# A minibinder against VacJ, side chain by side chain

Our target is VacJ, a bacterial protein, of which this sequence may be a single domain: MLNRGVLIARPRQPYLDWAAGLDDSGLVPDPDDEQTIYLIPSFEDDEEAWEIVEEIYAEVFERELDGWHTDEAAWPQNRDFAMFKEWFDIELHSVVEDLSSEEIIDDED

The site consists mostly of loops rich in aspartate and glutamate, together with a helical stretch, and it offers a leucine and a tryptophan for nonpolar contact. Our binder has 75 residues and faces it mainly with its second and third helices.

We begin from this binder sequence: SIEEYLRELFAVSRYRKHARKFARLVKQMREKLKGLSPEERKERLEKYRNHARRRYKDEILRSNFLKILEEIENE

The two are predicted to dock like this:
């Protein structure tokens, strides 16, 4: 269980501005709220970690957008890596410990 | 109850992220409704209903959010 890293994508102002512009409800995500933890391949330094992020960011971006608004027609278009880094404060952790003896499974249902 | 609706969503893996966001939205909505006149409260709740109808294509998410709004309205 030690062969993984962690990525957290905490929303920055552009994400909040997009969320606020979706309707006139005034509801917005709270960037200080609990965030999704994404397990990623292990890495030993920042250079390796950012290479991994650049390979996977598109899926992370989509998962974050879907978590707030499920209608893809309203999502920003042309979501490149530069936009991803602008919209999210990326937190990376290289040390992950699993204190459970049970197998990790992907519960898709 | 609101807690029951949230618990039902949280029990389903693909809805768990939304259940946590809904719990935070409940707190946000209650704060924004404080001190509103009955007419203002009714108008604001309708905006929240429209938010749900546009935002959630998934019927289960949409239905649960609308049921939560009904509970808040009756508070």
């Amino acid at each position: 269980m030690l062969n993984r890293g962690v990525l957290i994508a905490r929303p920055r102002q552009p994400y909040l501005d997009w969320a606020a512009g979706l309707d006139d409800s005034g509801l917005v995500p709270d960037p200080d709220d609990e965030q999704t933890i994404y397990l990623i391949p292990s890495f030993e330094d920042d250079e390796e970690a950012w290479e991994i992020v650049e390979e996977i960011y598109a899926e992370v971006f989509e998962r974050e957008l879907d978590g707030w608004h499920t209608d893809e027609a309203a999502w920003p278009q042309n979501r490149d890596f530069a936009m991803f880094k602008e919209w999210f404060d990326i937190e990376l952790h290289s040390v992950v410990e699993d204190l459970s003896s049970e197998e990790i499974i992907d519960d898709e249902d | 109850s609101i807690e029951e609706y949230l618990r039902e969503l949280f029990a389903v893996s693909r809805y768990r992220k939304h259940a946590r966001k809904f719990a935070r939205l409940v707190k946000q909505m209650r704060e924004k409704l404080k001190g509103l006149s009955p007419e203002e409260r009714k108008e604001r709740l309708e905006k929240y209903r429209n938010h749900a109808r546009r935002r959630y294509k998934d019927e289960i998410l949409r239905s649960n959010f609308l049921k939560i709004l009904e509970e808040i309205e009756n508070e």

All structures and outcomes here are computed, and none has been confirmed by experiment. Each design makes replacements in the best binder so far, the parent sequence, and is compared with it.

## Helix 3 and the following loop

We start with R44K, in helix 3, where the arginine only grazes target Ser25. Swapped into the parent sequence, it is not predicted to alter binding. The lysine makes no lasting contact, so this position probably contributes little, and Arg44 stays.

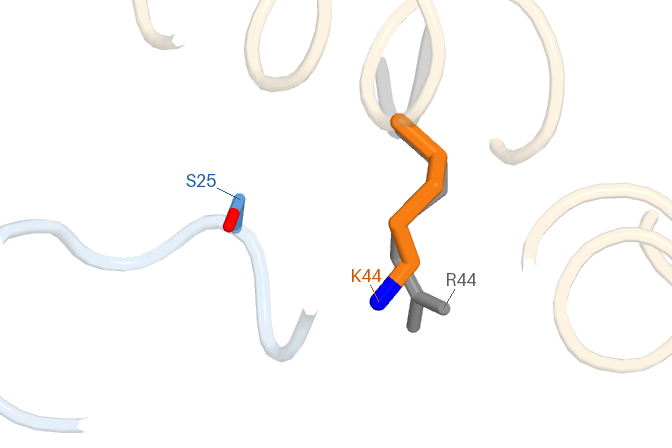
R44K beside target Ser25, with the old side chain gray, the new one orange and target residues blue. Here and below, any dashes link polar atoms that lie close in one sampled model; the discussion ignores those that don't recur across predictions.

Next is R55Y. This helix 3 arginine lies against target Trp68 and His69 and hydrogen-bonds to the Trp68 backbone, while its own backbone bonds to target Thr70. The replacement leaves predicted affinity about as it is. Tyrosine keeps the Thr70 bonds, reaches target Leu22 and trades the Trp68 hydrogen bond for one to target Asp23. Gains and losses may cancel, and we keep the parent.

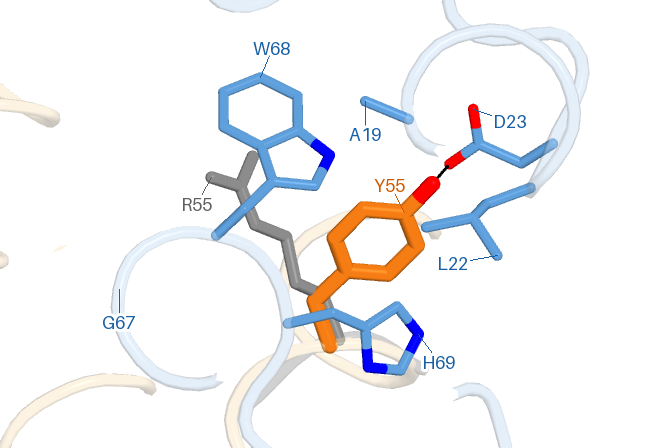
R55Y among target Ala19, Leu22, Asp23, Gly67, Trp68 and His69.

In the following loop, K57L replaces a lysine that forms a salt bridge with target Asp71 and bonds through its backbone to target Thr70. The computed outcome is no real change in binding. Leucine preserves the backbone bond and still touches Asp71, suggesting that the charge is dispensable. Lys57 remains.

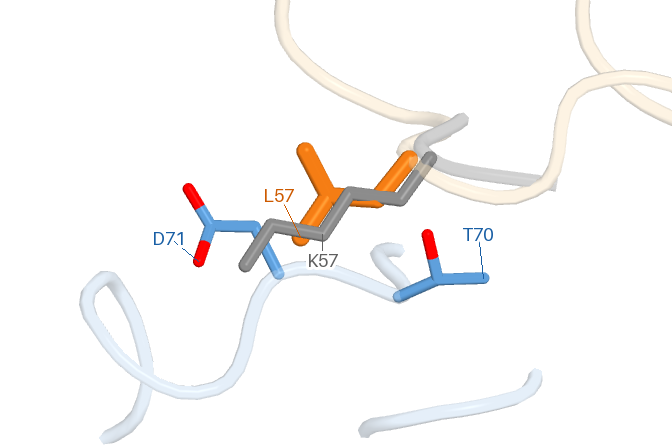
K57L with target Thr70 and Asp71.

## Helix 2 and its neighbors along the acidic loops

Q28I replaces a helix 2 glutamine that rests on target Leu27 and hydrogen-bonds to the backbone of target Val28. For VacJ binding, the prediction is neutral. Isoleucine only brushes those residues, but binder Lys32 now meets Leu27, which may compensate. The parent is unchanged.

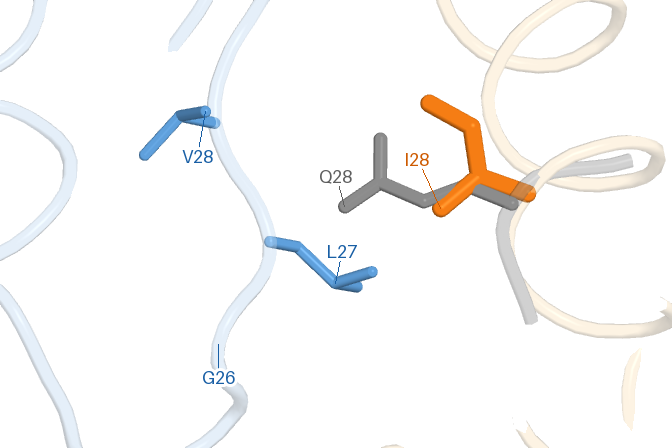
Q28I with target Gly26, Leu27 and Val28.

Now we evaluate R24N, one turn earlier, where arginine forms a salt bridge with target Asp33. The result is a far tighter predicted binder than the parent sequence. Asparagine still touches Asp33 and adds a hydrogen bond to target Asp30. A short amide may fit this loop better than a long, flexible cation, despite the surrounding negative charge. We carry R24N forward.

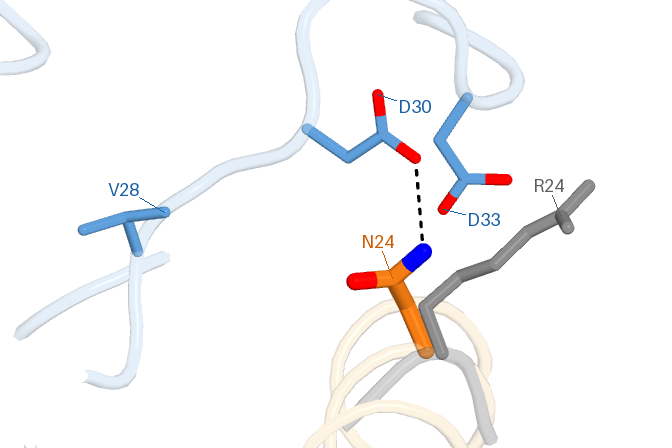
R24N with target Val28, Asp30 and Asp33.

The next design combines K32Q in helix 2 with L45M and R54S in helix 3. Lys32 contacts target Gly26 and Leu27, Leu45 has no stable target partner, and Arg54 skims target His69 and Asp71. In predicted binding, this set outperforms the parent, and all three replacements are kept. Gln32 retains a hydrogen bond to the Gly26 backbone, Met45 stays off the target, and Ser54 touches it lightly. Binder His51 also shifts a hydrogen bond from target Asp24 to Asp23. We cannot credit any one replacement.

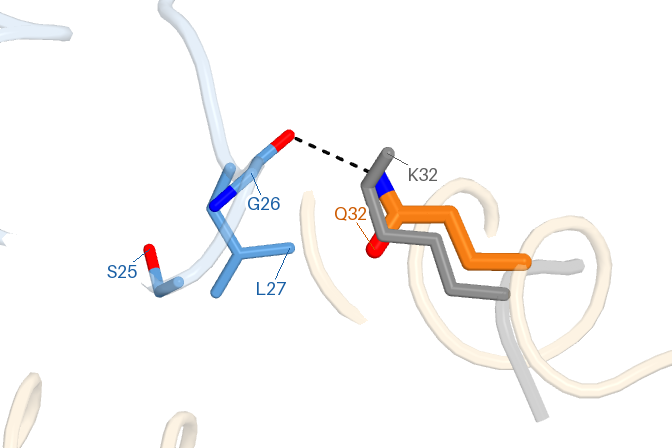
K32Q with target Ser25, Gly26 and Leu27.

Now take S13H, R14H and Y48M together. Binder Ser13 hydrogen-bonds to target Asp107 and Asp109, Arg14 forms a salt bridge with that same Asp109, and Tyr48, in helix 3, leans on target Leu27. Swapped into the parent, the trio severely impairs predicted binding and is dropped. Both histidines make only glancing contact, and methionine leaves Leu27. Any of these losses could be responsible.

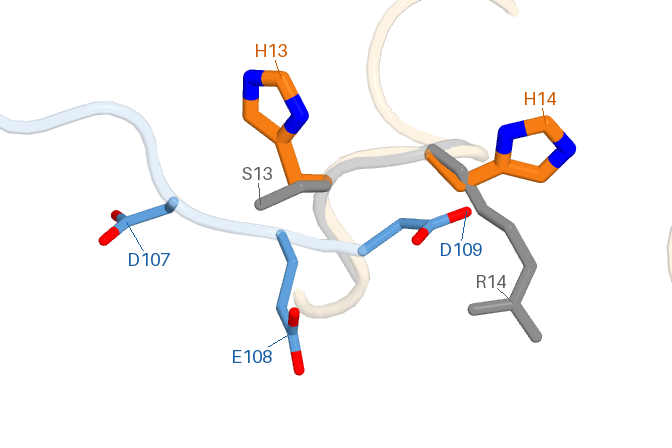
S13H and R14H with target Asp107, Glu108 and Asp109.

Q28F revisits the glutamine that bonds to the backbone of target Val28. This replacement greatly weakens predicted affinity. Phenylalanine lies against target Leu27 but cannot make the hydrogen bond, and binder Lys17 loses its contacts with target Thr36 and Tyr38. Since isoleucine is tolerated in an earlier parent, the ring's bulk may matter more than the missing bond. Gln28 stays.

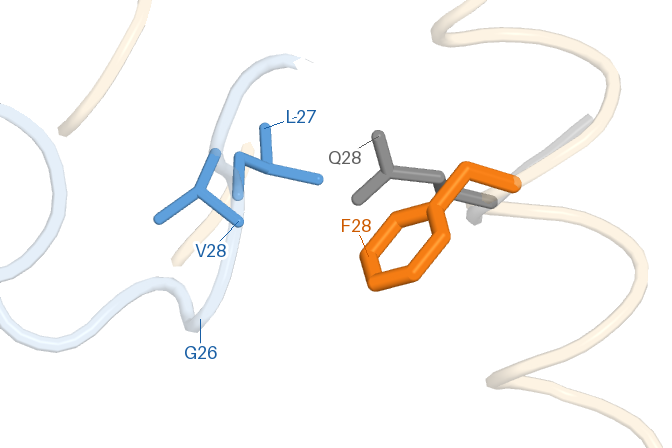
Q28F with target Gly26, Leu27 and Val28.

## Around target His69 and Thr70

R55A removes the long side chain lying across target Trp68 and His69. The outcome is a large predicted gain in binding, and this becomes the parent sequence. Alanine keeps the His69 contact and the backbone bonds to target Thr70, while binder Ser13 gains a hydrogen bond to target Asp107. Perhaps a small residue lets the backbones pair more comfortably than arginine or tyrosine does, though the contacts alone do not explain so large an effect.

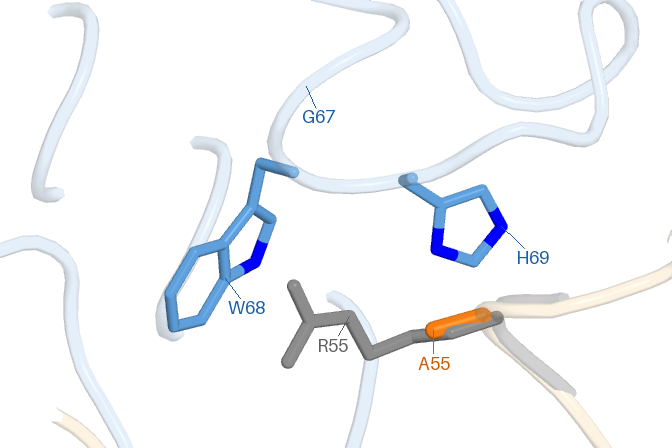
R55A with target Gly67, Trp68 and His69.

Nearby, K57T replaces the lysine that touches target Asp71 and bonds through its backbone to target Thr70. The predicted effect on binding is essentially nil. Threonine keeps both contacts and adds a hydrogen bond to Thr70. As with leucine, the backbone seems to be what counts, and we retain lysine.

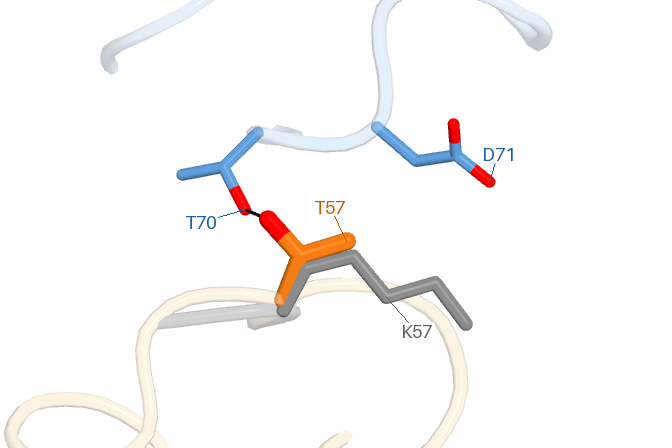
K57T with target Thr70 and Asp71.

## Across the face of both helices

We turn to R20Y, in helix 2, where arginine forms salt bridges with target Asp33 and Glu34. The resulting design is a looser predicted binder than the parent. Tyrosine still rests against Glu34, but both bridges are gone, so positive charge probably matters here. Arg20 stays.

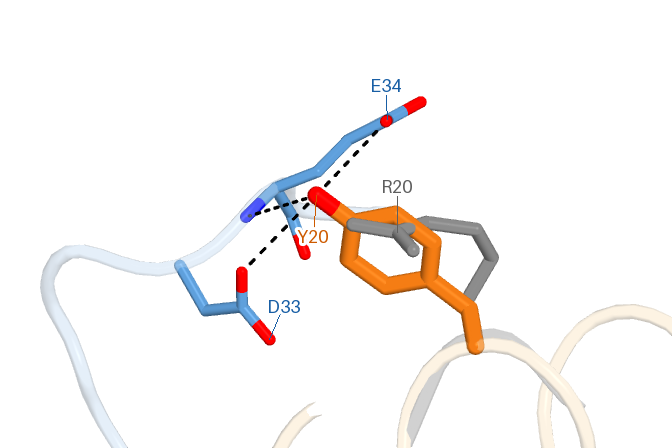
R20Y with target Asp33 and Glu34.

Q28Y again replaces the glutamine bonded to the backbone of target Val28. In modelled binding, it underperforms the parent and is set aside. Tyrosine contacts target Leu27 and bonds to the backbone of target Gly26, but binder Asn24 loses its bond to target Asp30. A ring here may push neighboring contacts out of place.

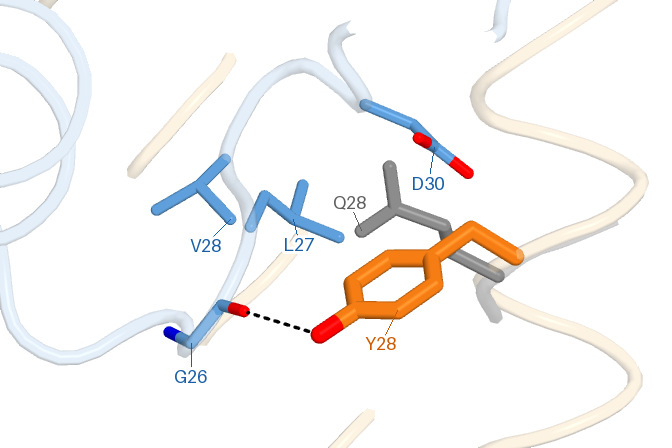
Q28Y with target Gly26, Leu27, Val28 and Asp30.

Consider Q28W, H51F and K57Y together. Binder Gln28 bonds to target Val28, and binder Lys57 to target Thr70. His51, in helix 3, hydrogen-bonds to target Asp23 while nestling against Ser25, Leu27 and Trp68. Placed in the parent, these changes sharply impair predicted binding, and none is kept. Tryptophan hardly reaches the target, phenylalanine keeps the packing without the Asp23 bond, and tyrosine preserves the Thr70 bond. The result fits the other rings at position 28, but we cannot apportion blame.

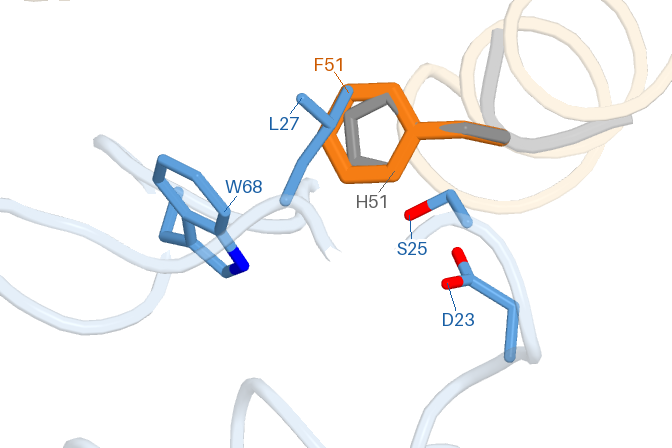
H51F with target Asp23, Ser25, Leu27 and Trp68.

K47A shortens a helix 3 lysine that touches target Asp24. Expected affinity stays much the same, and the parent is retained. Alanine still reaches Asp24, so neither length nor charge seems necessary here.

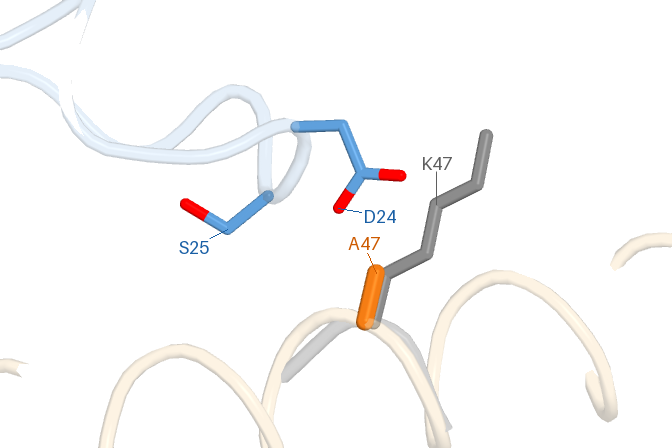
K47A with target Asp24 and Ser25.

Next come R14F, Q28E and A55L in one design. Arg14 pairs with target Asp109, Gln28 bonds to target Val28, and Ala55 meets target His69 and Thr70. The outcome is a large predicted loss of binding, so the parent stands. Phenylalanine loses hold of the target, glutamate keeps the Val28 bond but brings negative charge to an acidic surface, and leucine adds contact with target Leu22 and Trp68. The lost salt bridge, repulsion and renewed bulk at position 55 are all plausible causes.

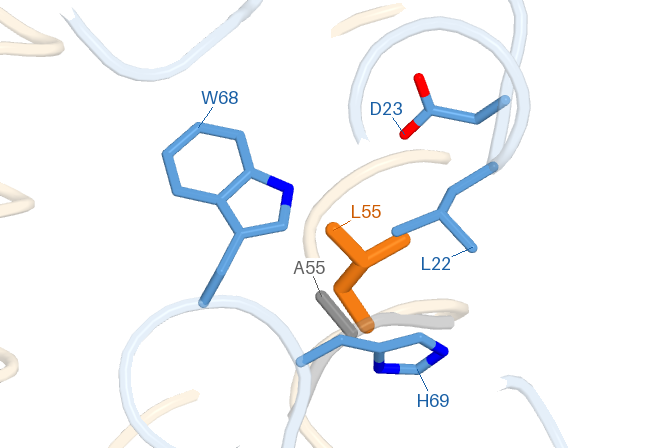
A55L with target Leu22, Asp23, Trp68 and His69.

N24R puts arginine back where asparagine bonds to target Asp30 and touches Asp33. For binding, the prediction is unfavorable. Arginine regains its salt bridge with Asp33, but the Asp30 bond disappears and binder Arg20 loses its own bridge to Asp33. This supports a preference for the short amide, which we keep.

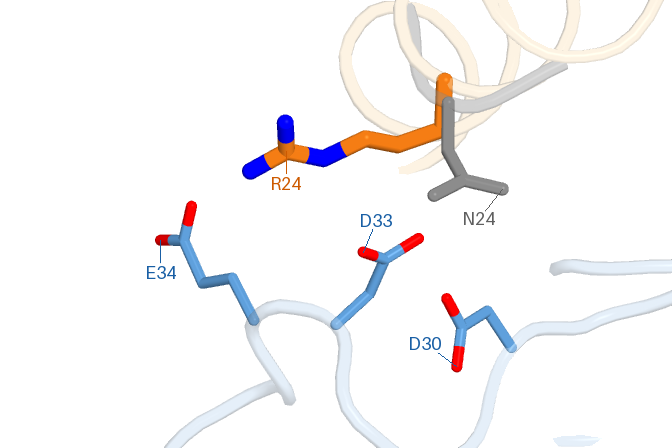
N24R with target Asp30, Asp33 and Glu34.

With K17F we evaluate a helix 2 lysine that touches target Thr36, hydrogen-bonds to target Tyr38 and the Arg63 backbone, and forms a salt bridge with target Glu64. The design is predicted to bind more loosely than the parent. Phenylalanine lies against target Thr36, Arg63, Glu64 and Gly67, but packing apparently cannot replace that polar network. Lys17 stays.

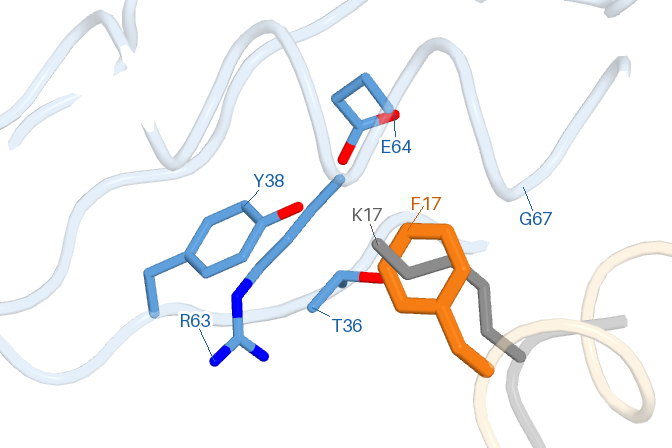
K17F with target Thr36, Tyr38, Arg63, Glu64 and Gly67.

L25F enlarges the helix 2 leucine that sits against target Leu27 and Trp68. Its computed binding falls short of the parent's, so it is not kept. Phenylalanine touches the same pair, but binder Met29 loses contact with Leu27, which suggests crowding in this nonpolar patch.

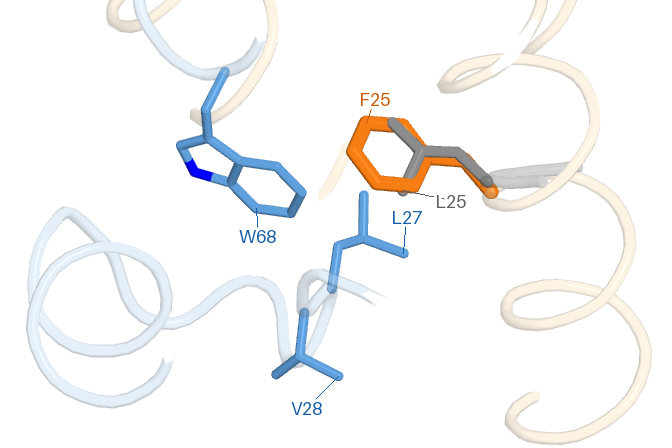
L25F with target Leu27, Val28 and Trp68.

## What VacJ wants from a binder

The best design overall carries R24N, K32Q, L45M, R54S and R55A, and it is predicted to bind far better than the starting sequence.

Its sequence is: SIEEYLRELFAVSRYRKHARKFANLVKQMREQLKGLSPEERKERMEKYRNHARSAYKDEILRSNFLKILEEIENE

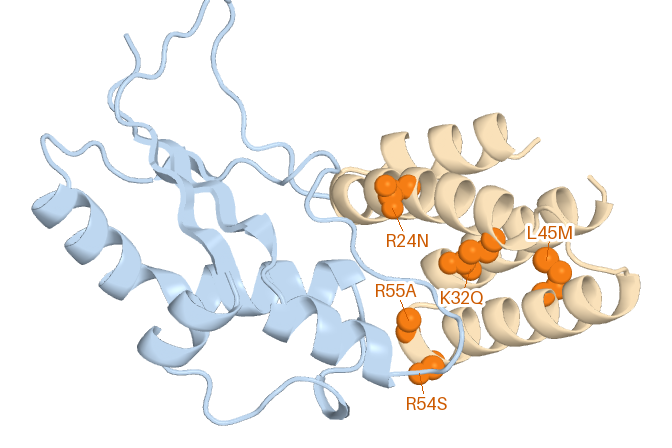
The whole final complex, with VacJ pale blue, the binder pale orange and side chains that differ from the start as orange spheres.

The predictions favor positive charge at particular binder positions: Lys17 facing target Glu64, and Arg20 facing target Asp33 and Glu34. At position 24 they prefer asparagine, bonded to target Asp30. They also favor leucine at 25, against target Leu27 and Trp68, and alanine at 55, where the backbone pairs with target Thr70. Binder Ser13, Arg14, Tyr48 and His51 look worth preserving, although that evidence comes only from combined replacements.

Positions 44, 47 and 57 tolerate the single replacements tried. What the predictions discourage is an aromatic ring at 17, 20, 25 or 28, with glutamine a sound choice at the last of these. On this surface, a well-placed polar group or a compact side chain is generally expected to serve better than added bulk.